Biochemist: This site on the YARHG domain-containing protein from Hymenobacter mixes leucines and aromatic rings with lysines, an arginine and polar groups, mostly on helices. How does a nanobody cover the greasy parts without stranding a charge or a hydrogen bond?

The target sequence is MSSSVDKGQLEVGARTGKLADYYEGNYSQASYKVLKPAELTRYTQEKLTLMRNEVFARYGYTFSKNEKLRLYFTKKEWYQAEKVSLDLVLTPIEKKNLLTIQSGEAQATLAK

The starting nanobody is EVQLVESGGGLVQAGGSLRLSCVASGIKYKDSQMAWYRQPPGNERDWVATILEDLTDYADSVKGRFTVSRDNAKNTLYLQMNSLEPEDTATYYCWDLTDDIWGQGTLVTVSS

Predicted starting complex, target first:
Amino acid sequence: MSSSVDKGQLEVGARTGKLADYYEGNYSQASYKVLKPAELTRYTQEKLTLMRNEVFARYGYTFSKNEKLRLYFTKKEWYQAEKVSLDLVLTPIEKKNLLTIQSGEAQATLAK
Amino acid sequence: EVQLVESGGGLVQAGGSLRLSCVASGIKYKDSQMAWYRQPPGNERDWVATILEDLTDYADSVKGRFTVSRDNAKNTLYLQMNSLEPEDTATYYCWDLTDDIWGQGTLVTVSS
Repeated sequence: MSSSVDKGQLEVGARTGKLADYYEGNYSQASYKVLKPAELTRYTQEKLTLMRNEVFARYGYTFSKNEKLRLYFTKKEWYQAEKVSLDLVLTPIEKKNLLTIQSGEAQATLAK
Repeated sequence: EVQLVESGGGLVQAGGSLRLSCVASGIKYKDSQMAWYRQPPGNERDWVATILEDLTDYADSVKGRFTVSRDNAKNTLYLQMNSLEPEDTATYYCWDLTDDIWGQGTLVTVSS
């Protein structure tokens, strides 16, 4: 099956006029935009955790070892769990963002 | 059943080096975002380092001194700690952020 985020995926989104239309969920920017740490300070630790895991959920990650996330994502109309463990083909943007989001999660606990 | 087991902690003199290991059973590290955290005596857990595939990130306090890495064939996460300082004294934990699983910790004591 074709990769979810390569071979000019951004060009296809440009044809529809909205990059967000290619990425499901509440935090689609994590897949198409390089996030800056300052942009993340407005989110709670819980929301950052959901934002980070939503990237995996868009690839169909099952969260079989994390019941809270599994239940959260199975309620989403767009979520389709893959029964077979897949090699994630994370884009450079997604990989960088996953690290940035986790750093923001760590800093969110310190803001108290 | 999934378990993360840290090892390699101990007593070391300031300026010394130590390598921590975190061995996983029941999961595959290659697809997970993994981190090291530490808990100094009487304090909360602090983020140390994160790895996702070939990308890493570090807390400012350990940059240049600590290196996170992994060996996917051995399902093992490593933390190489150099130029240790008494302030690095803590219980070190590995965390599988993708599956939200923590190890039990390994104590590192850095004496002056």

Structural biologist: Every structure and binding outcome here is a computed prediction, not a measurement. Numbering runs sequentially along each chain, without an antibody scheme. Mutations are always in the binder, and each variant is compared with the baseline, the best design so far.

Biochemist: What's the verdict on I27→P with E53→K?

Structural biologist: Strongly unfavourable, with much weaker predicted binding and no reliable pose. I27 in CDR1 has no steady contact, but E53 in CDR2 forms a salt bridge with target K95. Lysine would turn that attraction into repulsion, though proline could also distort CDR1.

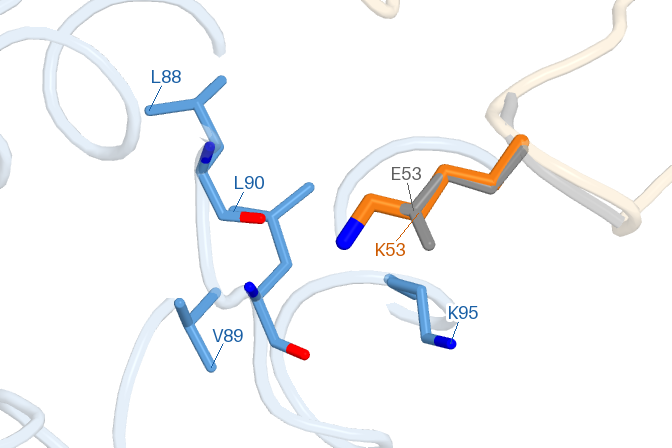
E53→K overlaid on the baseline pose near target L90 and K95, with the old side chain gray, the new one orange and target residues blue. In every panel, a dashed line is a polar contact in that particular model; some don't hold up in repeat predictions, and the text doesn't count them.

Biochemist: Would G26→I, L55→F and D57→G be expected to raise or lower binding?

Structural biologist: Lower it, most likely, and the pose becomes uncertain. In CDR2, L55 rests against target K95 and L99, while D57 grazes L99 and S103. G26 has no steady contact. A ring may fit poorly at 55, or moving glycines may alter the loops.

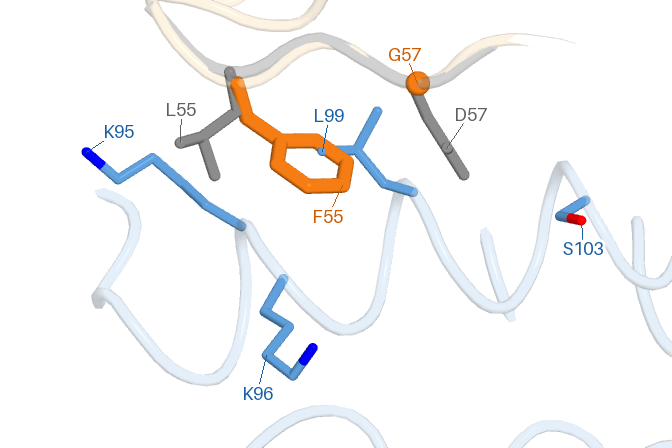
L55→F and D57→G overlaid on the baseline pose near target K95, L99 and S103.

Biochemist: Predict how L52→S with D100→Y shifts affinity.

Structural biologist: Sharply downward in the prediction, with no dependable pose. L52 in CDR2 nestles against target L90, K95 and L98, whereas D100 in CDR3 only brushes N66. I suspect serine is too small and polar for that patch, but tyrosine may contribute.

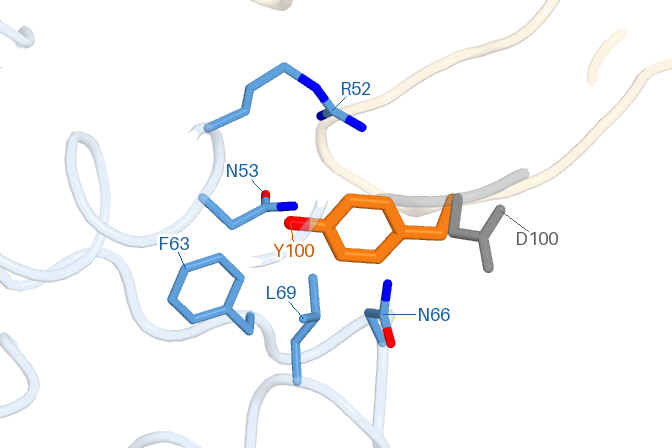
D100→Y overlaid on the baseline pose near target R52, N53 and N66.

Biochemist: I'm deciding whether to order E53→Q. Does it bind better or worse?

Structural biologist: Neither; it's predicted to be about the same. Glutamine gives up the salt bridge but still lies against target K95 and hydrogen-bonds to the backbone of target L88, as binder D31 now does. The negative charge seems dispensable. The baseline keeps E53.

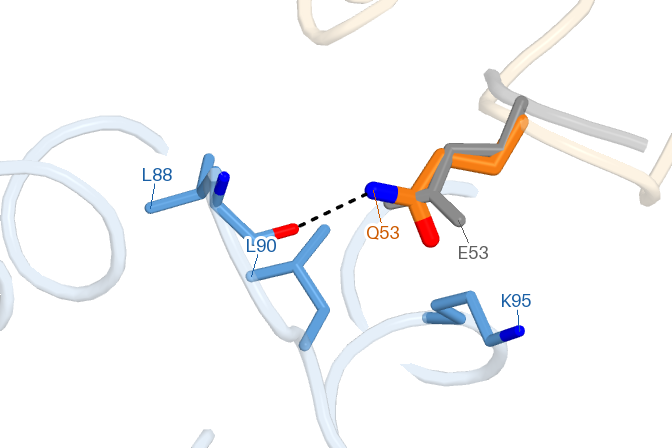
E53→Q beside target L88, L90 and K95.

Biochemist: What's the verdict on T50→F, L55→I and T56→I, all in CDR2?

Structural biologist: Very unfavourable for predicted binding, without a credible pose. T50 sits against target L99 and hydrogen-bonds to Q102; phenylalanine adds bulk and removes the hydroxyl. The isoleucines replace L55, on target K95 and L99, and the peripheral T56. The blame can't be divided.

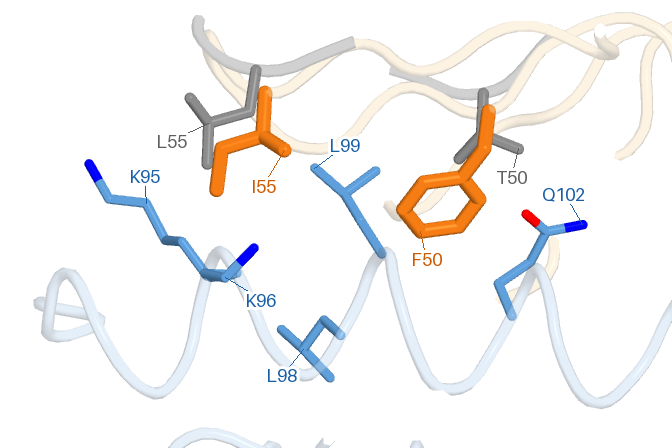
L55→I and T50→F overlaid on the baseline pose near target K95, L99 and Q102.

Biochemist: Should D31→E with L97→K raise or lower binding?

Structural biologist: Lower it greatly, most likely; no trustworthy pose emerges. D31 in CDR1 lies near target D87, and glutamate preserves that like-charge pairing. L97 in CDR3 leans on target R52 and Q102, its backbone hydrogen-bonding to R52. Lysine beside that arginine is a plausible culprit.

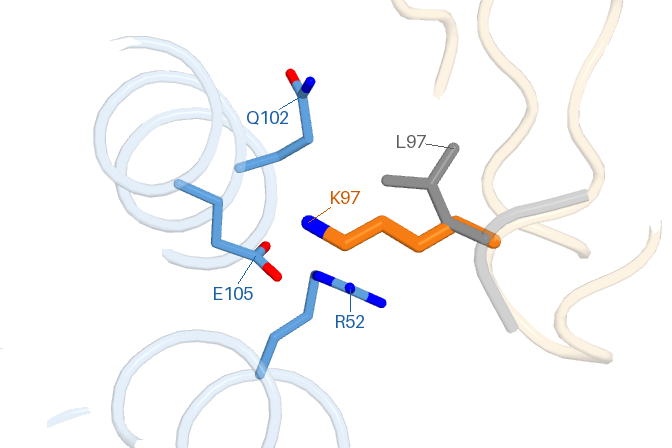
L97→K overlaid on the baseline pose near target R52, Q102 and E105.

Biochemist: Which way do K30→N, D31→S and I101→R shift affinity?

Structural biologist: Neither direction; affinity is likely unchanged. N30 loses a faint touch on target D87, and S31 removes the like charge near it. In CDR3, R101 puts a positive charge near target K65, which gains a salt bridge with binder E1. These effects may cancel, and none of the mutations is kept.

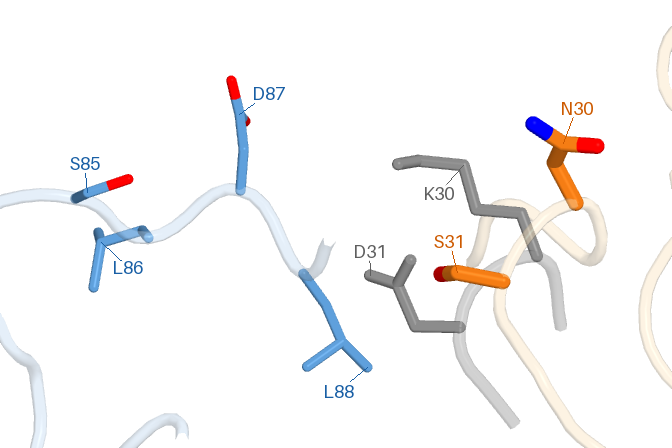
D31→S and K30→N beside target L86, D87 and L88.

Biochemist: If I order L97→T, should I expect better or worse binding?

Structural biologist: About the same, by prediction. Threonine keeps the backbone hydrogen bond to target R52 and adds another to it, perhaps offsetting the lost packing on R52 and Q102. L97 stays.

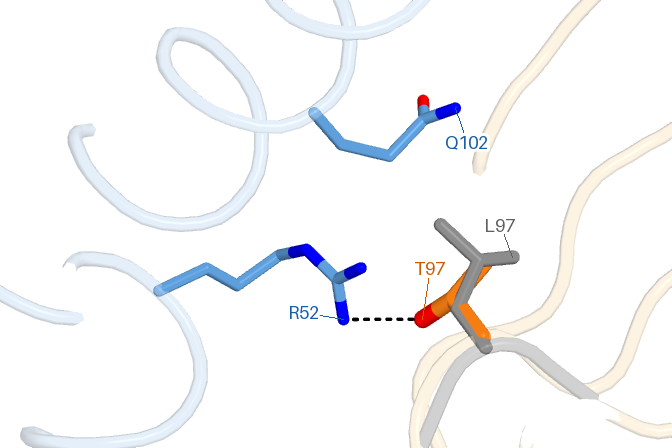
L97→T beside target R52 and Q102.

Biochemist: What's the verdict on L55→Q with L97→N?

Structural biologist: Strongly unfavourable, with much weaker modelled binding and an unresolved pose. Both leucines become amides, one facing target K95 and L99, the other R52 and Q102. Lost hydrophobic packing may matter, although polar threonine is tolerated at 97.

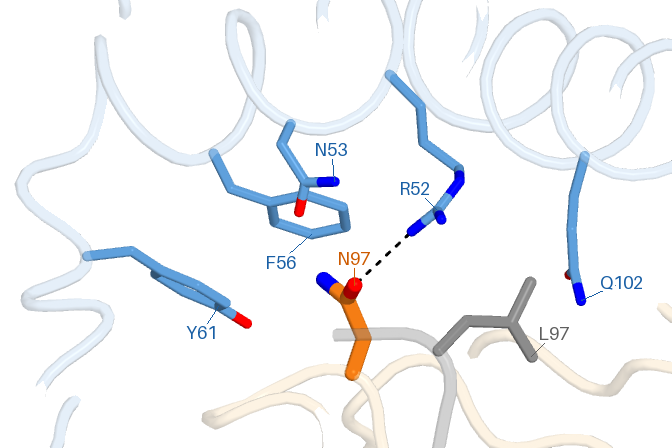
L97→N beside target R52, F56 and Q102.

Biochemist: Would L97→F be expected to raise or lower binding?

Structural biologist: Lower it substantially, most likely, leaving no convincing pose. This mutation stands alone, so hydrophobicity isn't enough here. The space by target R52 and Q102 accepts leucine or threonine but may be too tight for a ring.

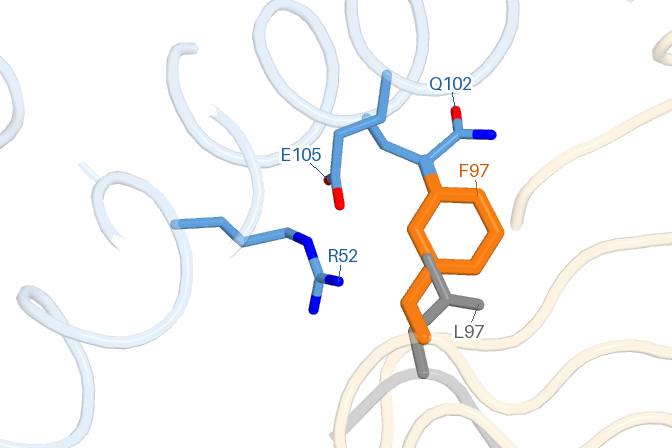
L97→F beside target R52, Q102 and E105.

Biochemist: Predict how Q33→F shifts affinity.

Structural biologist: Upward; affinity likely rises. Q33 in CDR1 touches target L98 and hydrogen-bonds to its backbone. Phenylalanine gives up that bond but spreads across target F56, L98 and Q102, while binder W47 loses its packing on Q102. Covering this largely hydrophobic surface apparently outweighs the losses. Q33→F enters the baseline.

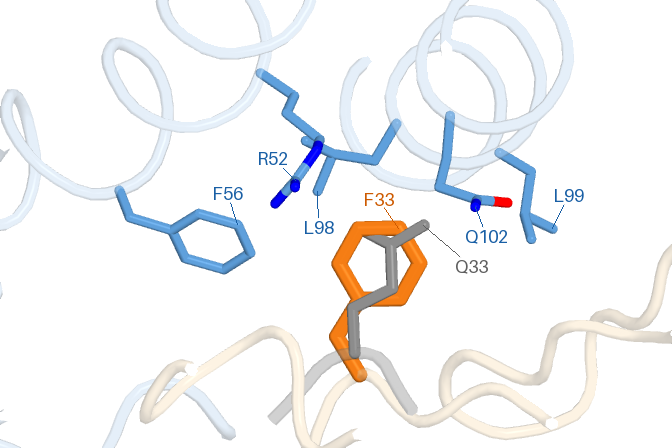
Q33→F beside target F56, L98 and Q102.

Biochemist: I'm considering ordering T50→Q. Better or worse than that baseline?

Structural biologist: Worse; predicted binding drops. Glutamine gains hydrogen bonds to target S103 and the L99 backbone but loses threonine's bond to Q102. Binder F33 also trades target F56 for L99. The longer side chain may disturb a fit worth more than the new bonds.

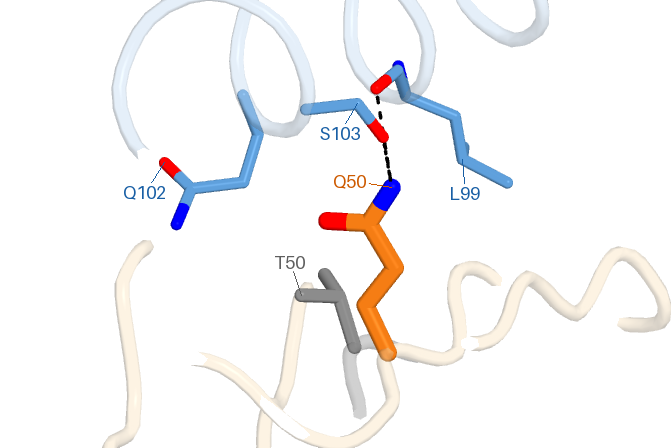
T50→Q beside target L99, Q102 and S103.

Biochemist: What's the verdict on F33→I?

Structural biologist: Unfavourable, with weaker predicted binding. Isoleucine holds on to target L98 but no longer reaches F56 or Q102, and a new hydrogen bond from binder D57 to target S103 doesn't compensate. The ring's breadth seems to matter, so F33 stays.

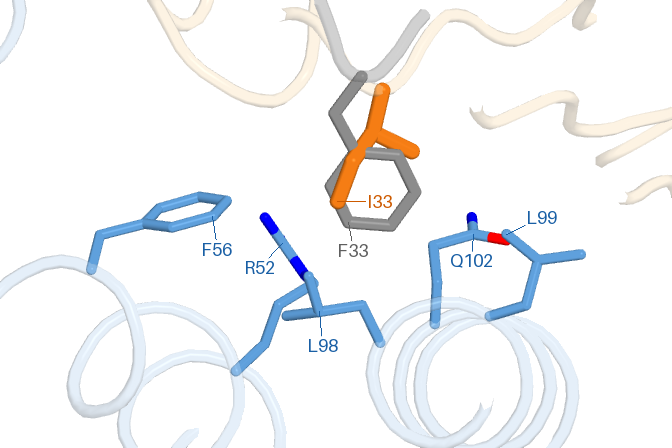
F33→I beside target F56, L98 and Q102.

Biochemist: Should K30→W, L55→Q and T56→I raise or lower binding?

Structural biologist: Lower it a great deal, most likely, with no settled pose. K30 now lies against target D87, so tryptophan removes a complementary charge. Glutamine again replaces the leucine on target K95 and L99, and T56 only skims L99. L55→Q and T56→I each recur in poor variants, but neither appears alone.

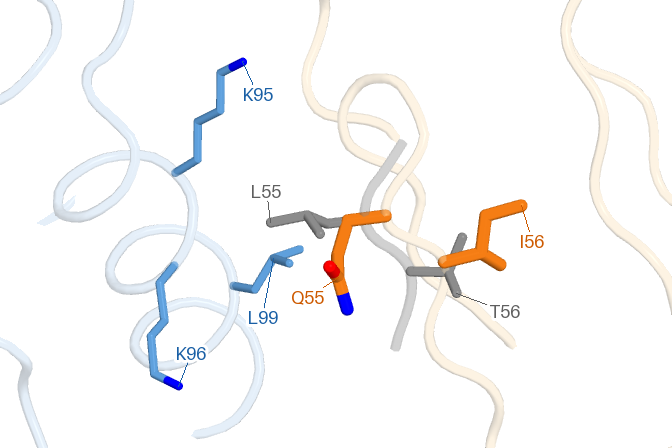
L55→Q and T56→I beside target K95, K96 and L99.

Biochemist: Which way does Y29→R with E53→S shift affinity?

Structural biologist: Upward; affinity likely rises, and both join the baseline. In CDR1, position 29 swaps a glancing contact with target S85 for one with Y61. Serine still lies against target K95, with a hydrogen bond replacing the salt bridge. A compact polar group may suit that spot, but the contacts don't reveal which mutation helps.

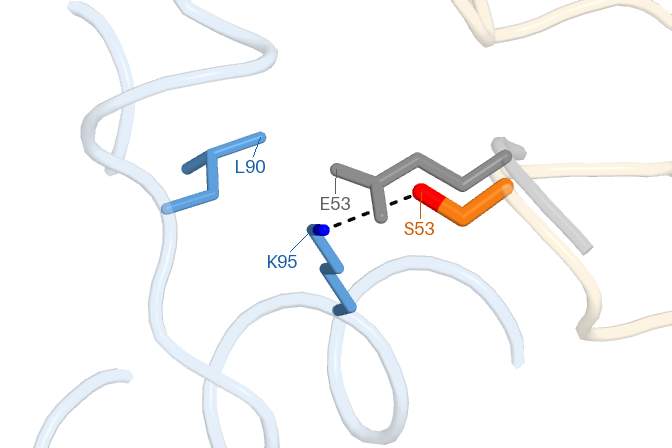
E53→S beside target L90 and K95.

Biochemist: Suppose I order D57→N. Better or worse?

Structural biologist: Neither; the prediction is about the same. Asparagine grazes target L99 and S103 just as aspartate does, and binder W47 regains its packing on target Q102. The charge seems unimportant here, and the baseline is unchanged.

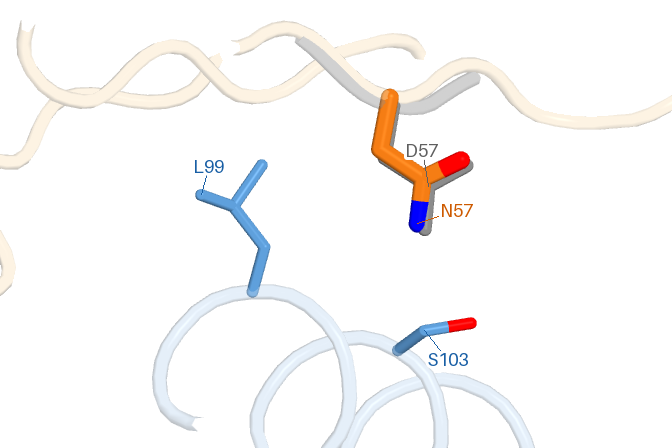
D57→N beside target L99 and S103.

Biochemist: What's the verdict on D31→L, L52→V and D57→N together?

Structural biologist: Favourable: predicted binding improves, and all three are kept. Position 31 has no steady contact before or after. V52 covers target K95, L98 and L99, as leucine does in the preceding baseline. N57 now settles against target L99 and hydrogen-bonds to S103. Binder F33 leaves target L98 and Q102 for L86 and L90, retaining F56. The smaller valine may permit that repacking, but that is inference, and D57→N alone is neutral.

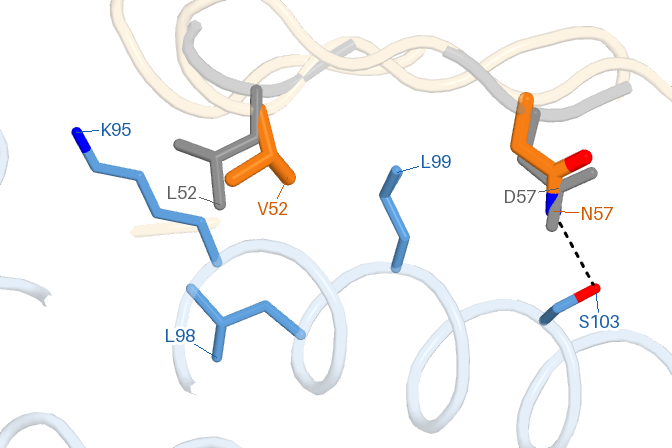
L52→V and D57→N beside target K95, L98, L99 and S103.

Biochemist: Would T50→P, L97→K and T98→N be expected to raise or lower binding?

Structural biologist: Lower it steeply, most likely, and the pose is unreliable. Proline removes the hydroxyl that bonds to target Q102. Lysine replaces a leucine now touching target R52, F56 and Q102, and asparagine alters CDR3's contact with target Y61. Any of them could hurt.

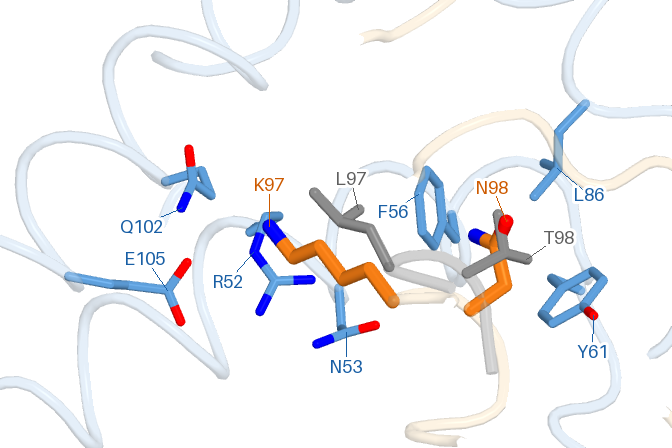
L97→K and T98→N overlaid on the baseline pose near target R52, F56, Y61 and Q102.

Biochemist: Predict how N57→Y with L97→K shifts affinity.

Structural biologist: Far downward in the prediction, with no firm pose. Tyrosine replaces the small amide fitted against target L99 and S103, and lysine again faces target R52. Every variant containing L97→K fares badly, which suggests charge repulsion, though it never appears alone.

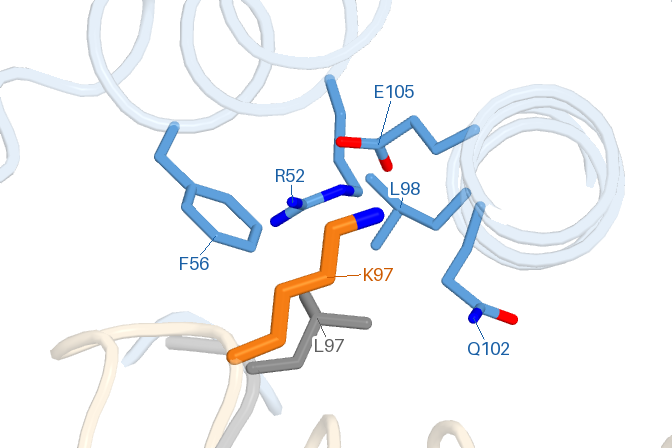
L97→K overlaid on the baseline pose near target R52, F56 and Q102.

Biochemist: Which design comes out best overall?

Structural biologist: The one carrying Y29→R, D31→L, Q33→F, L52→V, E53→S and D57→N. It is predicted to bind far better than the start, with a confidently modelled interface.

Its sequence is EVQLVESGGGLVQAGGSLRLSCVASGIKRKLSFMAWYRQPPGNERDWVATIVSDLTNYADSVKGRFTVSRDNAKNTLYLQMNSLEPEDTATYYCWDLTDDIWGQGTLVTVSS

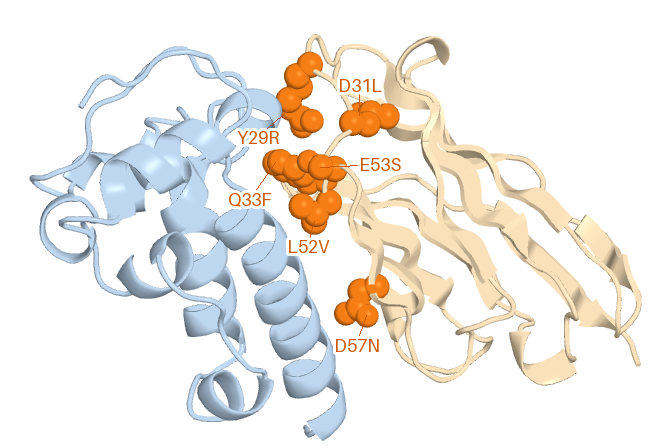
The final complex, with the target pale blue, the binder pale orange and side chains that differ from the start as orange spheres.

Biochemist: So what does this target want from a binder?

Structural biologist: The predictions favour an aromatic ring at binder position 33, covering target F56, L86 and L90. Beside it they favour aliphatic side chains: V52 against target K95, L98 and L99, and L55 against target K95 and K96. At 97, leucine fits against target R52, F56 and Q102, with its backbone bonded to R52; threonine is tolerated on the starting design.

Polar groups complete the modelled interface. Binder T50 and framework Y37 hydrogen-bond to target Q102, while framework W47 covers Q102 and A106. Binder S32 bonds to target D87, S53 to D87 and K95, and N57 to S103. Binder T98 and D99 engage target Y61. Position 53 needs no negative charge.

The predictions argue against phenylalanine at 97, isoleucine at 33 and glutamine at 50. Less certainly, since these come with other mutations, they disfavour lysine at 53 or 97, facing the target's positive charges, and polar replacements at 52 or 55.